Target, the acyl carrier protein from Alphaproteobacteria: MAIWDQLTAVLRTQFKDGALPVTVETTASDVPGWDSLAHIRFILAVEKGFGIKFRTAEISSFDNLGDLAAMIAQKLQ

Starting minibinder: SSELRRAIREAQLKVKKRLREIAERGESADAFDELIEQFLDFFEARARRYPGDEEMQRIVLSGFESFAELLLAVREKIEERQ

In silico complex, binder last:
């Protein structure tokens, strides 16, 4: 499964919205309920889904889903 | 809201005690992962208890944020040992 498809599946599961419209430009403010608590839960779910671990600075560093997808790709190398 | 703040404080103290035990006993990274999950579960449950109450939601979120940095810092140190 491509990184984007898996990432968006994780997002939609965590925010309980199977039809959530998302693009590489989607930010946390675009997603209802994406507060700091949800952010950490989502990041942990991404880590589990891809078998990767983010450093603390990385958890707060991305601006949108495109940035996050790029970070995931980097860690999978 | 004083009851909620007290519950949050007690949860934070329990987490600190458990972190100390994990370190002192040399418990695995799995024990730490379980603790993070319990911490998240506590705050999620509290946020869910007060739907539509922005003041109570803010109290829950602030309590989470004030302690989350400590937990992430500890997690990073554990990761560095592996």
């Amino acid at each position: 499964m491509a990184i984007w498809d898996q990432l968006t599946a994780v997002l939609r599961t965590q925010f309980k919205d199977g039809a959530l419209p998302v693009t590489v430009e989607t930010t946390a403010s675009d997603v209802p309920g994406w507060d700091s608590l949800a952010h950490i839960r989502f990041i942990l779910a991404v880590e589990k889904g891809f078998g990767i671990k983010f450093r603390t600075a990385e958890i707060s560093s991305f601006d949108n889903l495109g940035d996050l997808a790029a970070m995931i790709a980097q860690k999978l190398q | 809201s004083s009851e909620l703040r007290r519950a949050i404080r007690e949860a934070q103290l329990k987490v600190k005690k458990r972190l100390r035990e994990i370190a002192e006993r040399g418990e695995s990274a799995d024990a730490f992962d379980e603790l993070i999950e319990q911490f998240l579960d506590f705050f999620e449950a509290r946020a869910r208890r007060y739907p539509g109450d922005e003041e109570m939601q803010r109290i829950v979120l602030s309590g989470f944020e004030s302690f989350a940095e400590l937990l992430l810092a500890v997690r990073e140190k554990i990761e560095e040992r592996q």

All structures and outcomes here were computational predictions, and none was confirmed by experiment.

## Variant 1: F64Y+R75I+E79L

Binder F64 rested against target S36, L37 and I40, while binder R75 and E79 formed salt bridges with target E47 and K53, respectively. Replacing all three was predicted to be strongly deleterious, and no reliable binding pose emerged. Removing two charge pairs from helix 3 or burying a hydroxyl could each have been responsible.

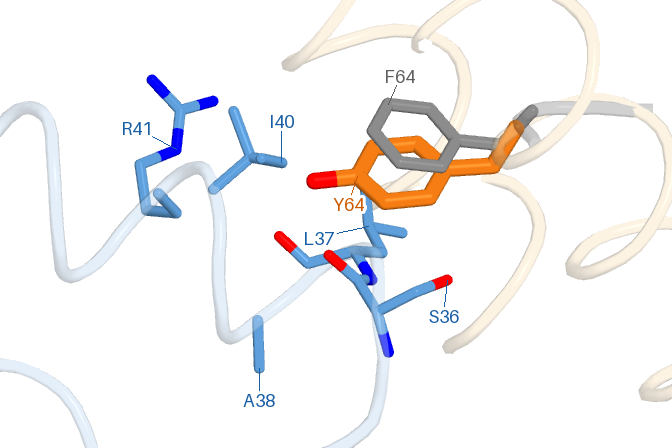
F64Y beside target S36, L37 and I40, overlaid on the earlier pose, with the old side chain gray, the new one orange and target residues blue. The close-ups each come from a single predicted structure, whose polar contacts are dashed; the description keeps to bonds found in a majority of the models.

## Variant 2: D33S+L61G

D33, on binder helix 2, grazed target K53, and L61, on helix 3, lay against target D35. The variant was a far poorer predicted binder than the starting design and could not be placed with confidence. Glycine removes the side chain and tends to loosen helices, which may have mattered more than the serine.

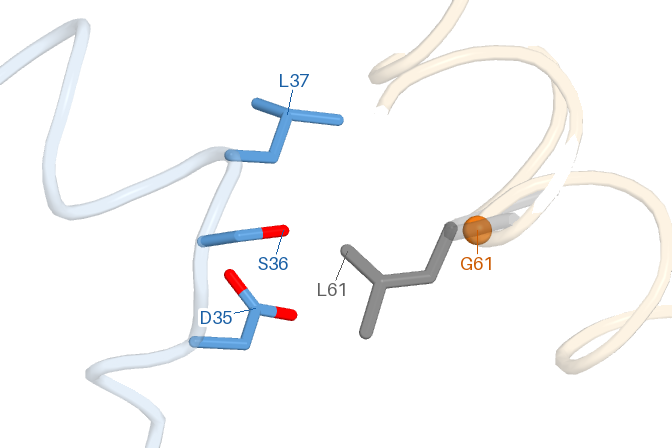
L61G near target D35, S36 and L37.

## Variant 3: L40K+D41E

On binder helix 2, L40 contacted target I40 and R41, and D41 paired with that same arginine. Predicted binding was much worse, with no dependable pose. The lysine probably brought a positive charge into a nonpolar contact beside target R41, although the longer acid may also have contributed.

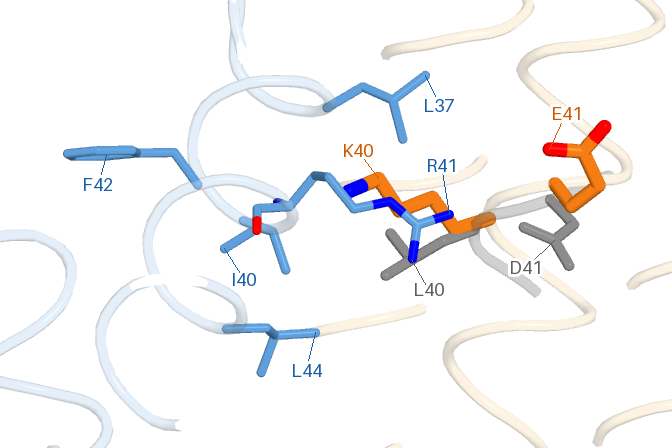
L40K+D41E overlaid on the earlier pose, with target I40 and R41.

## Variant 4: L61V+L72Q

Binder L61 touched target D35, while binder L72 nestled against target T56 and I59 and made a backbone hydrogen bond to T56. Together the substitutions were predicted to be deleterious. V61 only brushed target S36, Q72 lost target I59, and binder E76 lost its polar bonds to target R55 and T56. A new salt bridge from binder E37 to target K48 apparently could not offset the reduced packing.

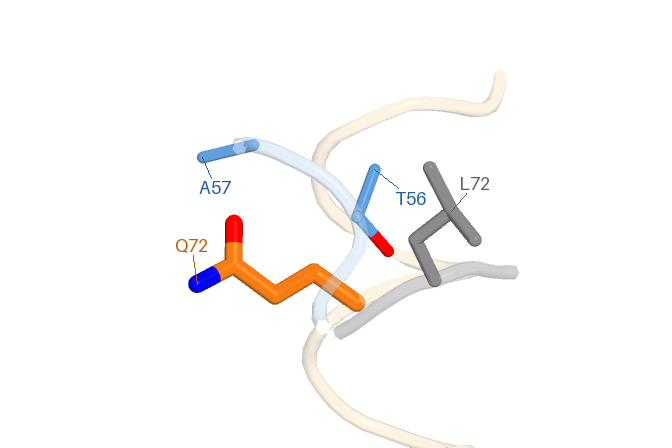
L72Q near target T56 and A57, with the old binder overlaid on the new pose.

## Variant 5: D33W+D41E+L61H

Binder D33 skimmed target K53, D41 paired with target R41, and L61 leaned on target D35. This combination was predicted to bind worse. W33 reached target L44, and H61 hydrogen-bonded to target D35 and contacted L37. However, E41 scarcely met target R41, and binder E76, E79 and E80 each lost an interaction with the target's K53–T56 stretch. These losses plausibly outweighed the gains.

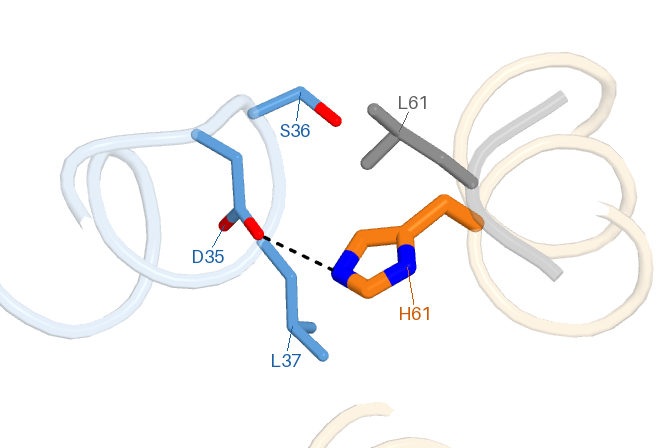
L61H beside target D35, S36 and L37.

## Variant 6: E44L+L61F

Binder E44 lay against target L37 and formed a salt bridge with R41, while binder L61 met target D35. The result was a much poorer predicted binder whose placement was uncertain. Likely causes were the lost charge pair and a large nonpolar ring facing an aspartate.

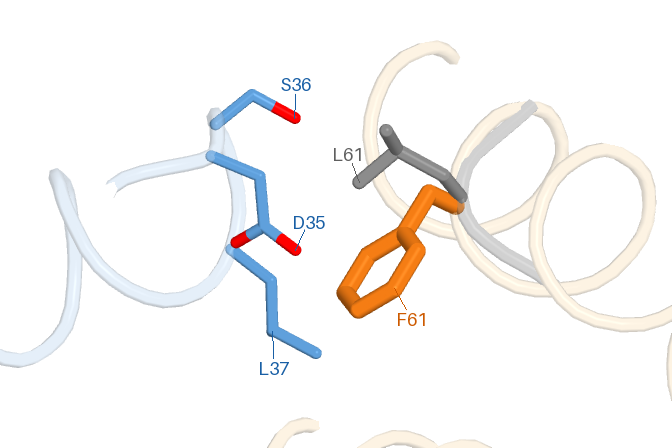
L61F overlaid on the earlier pose, near target D35, S36 and L37.

## Variant 7: E65K+E76T+E80D

Three glutamates on binder helix 3 changed: E65 had hydrogen-bonded to target S36, E76 had bonded to target R55 and T56, and E80 had also paired with R55. The set was predicted to be deleterious. K65 and D80 made no lasting contact and T76 only skirted the target, though binder A73 gained a backbone hydrogen bond to target T56. The shorter side chains probably lacked the reach to hold R55.

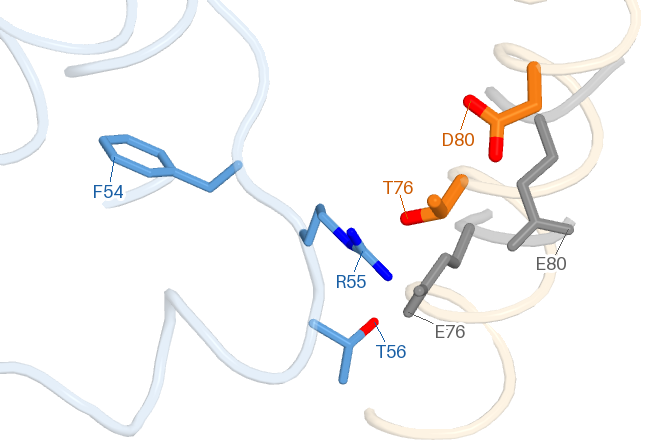
E76T+E80D facing target F54, R55 and T56.

## Variant 8: E44R+E65R

Binder E44 engaged target L37 and R41, and binder E65 engaged target S36. With both charges reversed, the variant was predicted to bind far worse and had no trustworthy pose. An arginine facing target R41 would be expected to turn attraction into repulsion, and the serine hydrogen bond may have gone too.

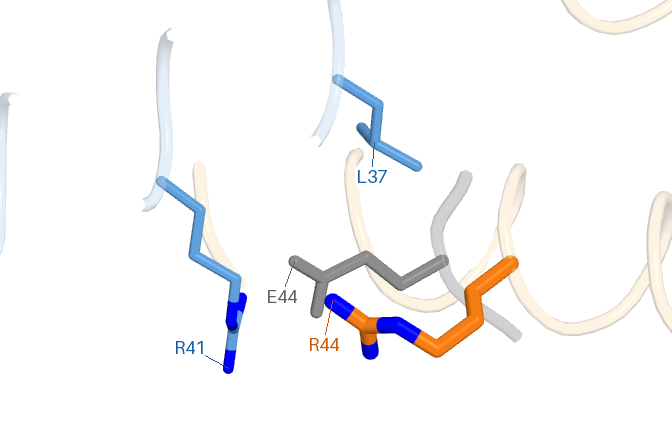
E44R beside target L37 and R41.

## Variant 9: L40Y+E79R

Binder L40 sat against target I40 and R41, while binder E79 paired with target K53. These substitutions were predicted to be highly deleterious, leaving the binding mode unresolved. Tyrosine may have been too bulky for the leucine's space, and arginine may have repelled K53.

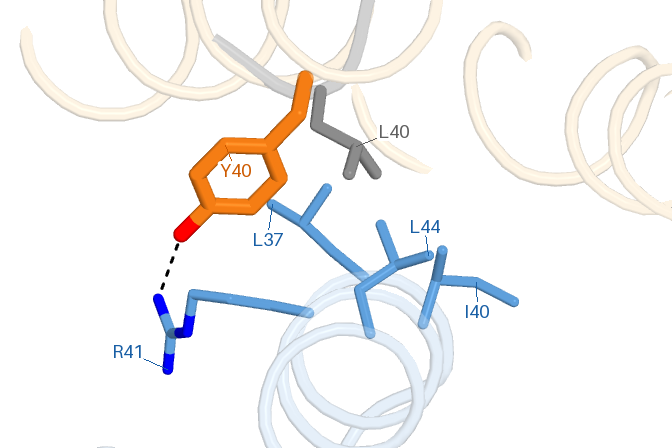
L40Y among target L37, I40, R41 and L44.

## Variant 10: F64M+E65F

Binder F64 covered target S36, L37 and I40, and its neighbor E65 hydrogen-bonded to S36. This was a far poorer predicted binder, without a well-defined pose. It gave up both a rigid packing ring at 64 and a hydrogen-bond acceptor at 65, so either loss could have been at fault.

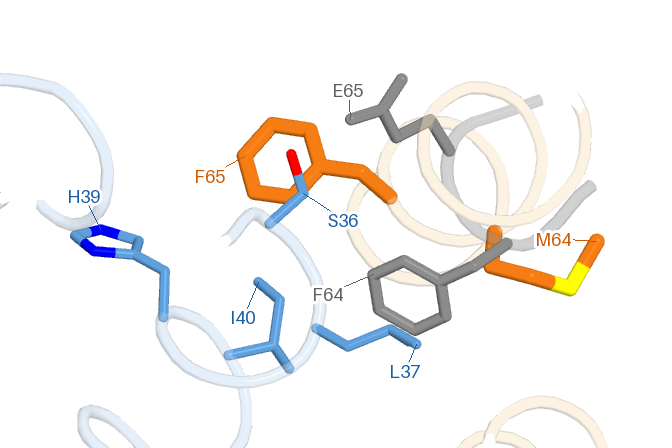
F64M+E65F near target S36, L37, H39 and I40.

## Variant 11: I36L+A73N

Binder I36 and A73 made only glancing contact with target L44 and T56, respectively. The pair was predicted to be beneficial, and the variant replaced the starting sequence as the working design. L36 settled against target L44, N73 hydrogen-bonded to target T56, and binder E44 added packing against target R41. Both substitutions seemed to firm up marginal contacts, though neither was tested alone.

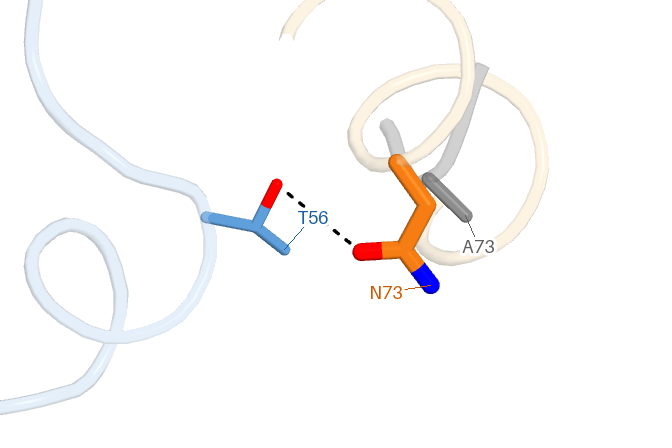
A73N beside target T56.

## Variant 12: F32V+L61H

Binder F32 had no persistent target contact, and L61 rested on target D35. The variant was predicted to bind far better and became the working design. H61 hydrogen-bonded to D35 and packed against it and target L37, as suits a polar ring. V32 stayed off the target, but nearby binder D30 and D33 formed salt bridges with target K53, while E79 lost its own and D33 approached the like-charged target E47.

Histidine had made the same contacts in variant 5, which was predicted to bind worse, so its context evidently mattered. The smaller V32 may have let helix 2 shift toward K53.

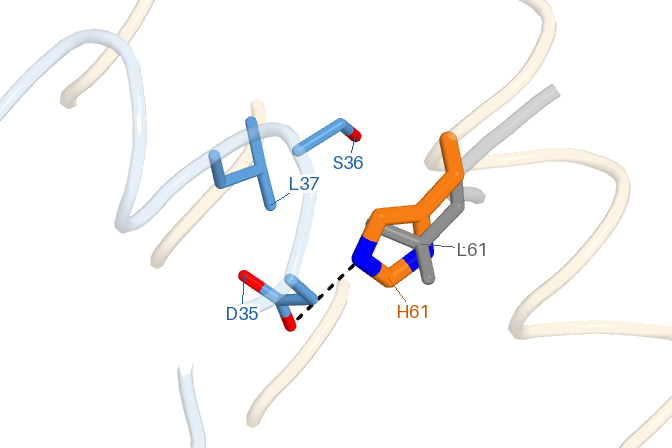
L61H with target D35, S36 and L37.

## Variant 13: A11E+R25G+D33T

A11 and R25, on binder helix 1, had no stable target contacts, whereas binder D33 paired with target K53 close to target E47. The variant was a better predicted binder, and all three substitutions were carried forward. T33 only brushed target L44 and K53, and binder R75 no longer had its charge close to K53. Relief of repulsion may have been worth more than the lost salt bridge, although the helix 1 changes could have acted indirectly.

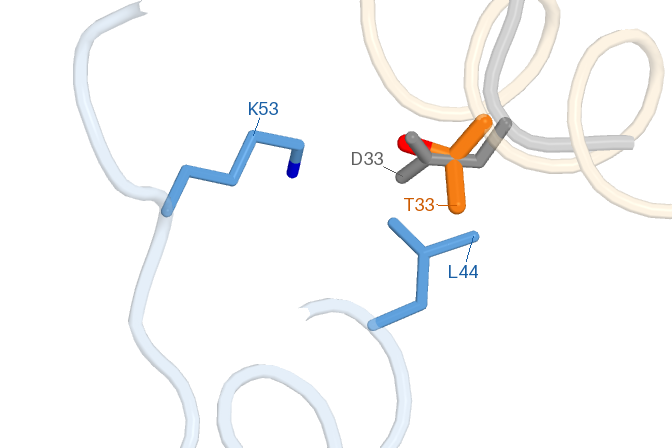
D33T near target L44 and K53.

## Variant 14: F64H+E79Q

In the working design, F64 contacted target L37 and I40, and E79 lay along target K53. Changing both was predicted to be deleterious. Q79 kept its contact, but H64 touched target S36 and L37 without I40, and binder L40 lost target L37. A smaller, more polar ring probably covered this hydrophobic patch less well.

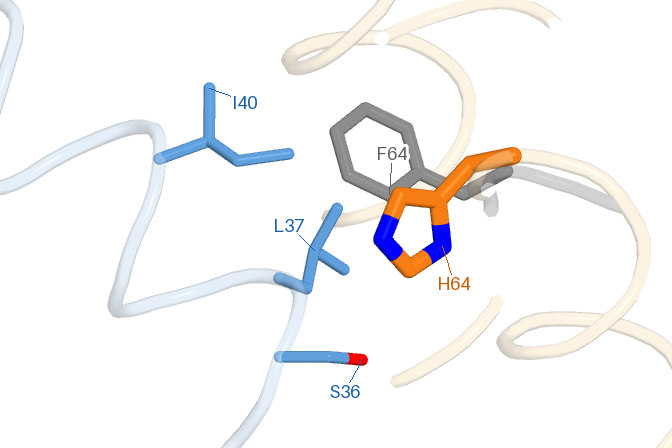
F64H beside target S36, L37 and I40.

## Variant 15: E37Q+F43Y

Binder E37 formed a salt bridge with target K48, and binder F43 touched target L37. The variant was predicted to bind worse than the working design. Y43 retained its contact, whereas Q37 merely grazed target R41 and L44, making the lost charge pair the likelier cause.

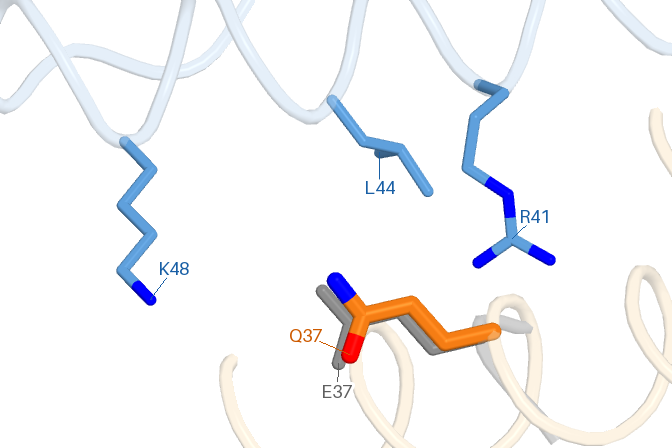
E37Q near target R41, L44 and K48.

## Variant 16: E44D+E76K

Binder E44 paired with target R41, while binder E76 paired with target R55 and hydrogen-bonded to T56. The substitutions were predicted to be severely deleterious. D44 kept its salt bridge, but K76 retained only packing against T56. Binder R75 and E79 gained hydrogen bonds to that threonine, while binder A29, D41 and F43 lost contacts. Reversing the charge beside R55 probably displaced the binder, though the shorter D44 may have played a part.

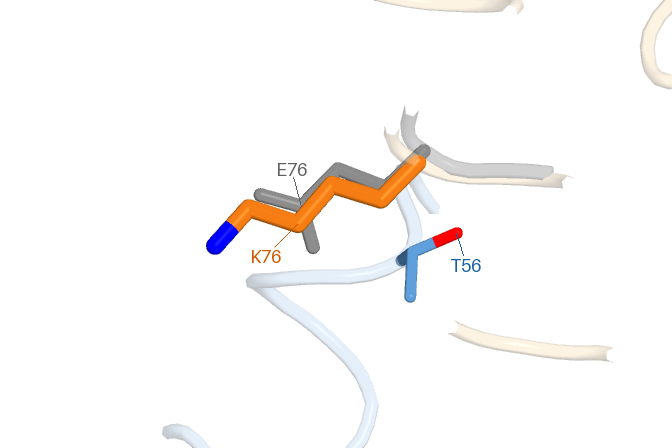
E76K near target T56, with the old binder overlaid on the new pose.

## The final design

Variant 13 was the best overall, carrying A11E+R25G+F32V+D33T+I36L+L61H+A73N, and was predicted to bind far better than the start.

Final sequence: SSELRRAIREEQLKVKKRLREIAEGGESADAVTELLEQFLDFFEARARRYPGDEEMQRIVHSGFESFAELLLNVREKIEERQ

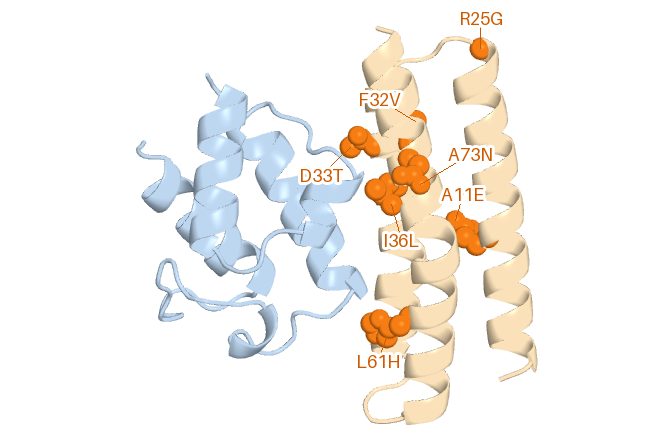
The final complex, with the target pale blue, the binder pale orange and the substituted side chains as orange spheres.

## What the predictions favored

The predictions favored a nonpolar center, with binder L36, L40, F43 and F64 covering the target patch of L37, I40 and L44, and binder L72 against target T56 and I59. Around it they favored complementary charges: binder D30 with target K53, E37 with target K48, D41 and E44 with target R41, E76 with target R55, and R75 with target E47. Polar side chains suited the edges, with binder E65 bonding to target S36, and N73 and E76 to target T56. Binder H61 fitted against target D35 and L37, although its hydrogen bond was absent from the final model.

The predictions disfavored variants that reversed or removed the charges at binder 37, 44, 75 or 76, replaced E65 or F64, put lysine or tyrosine at 40, made 72 polar, or put glycine, valine or phenylalanine at 61. Because every variant combined substitutions, these single-position preferences remained inferences.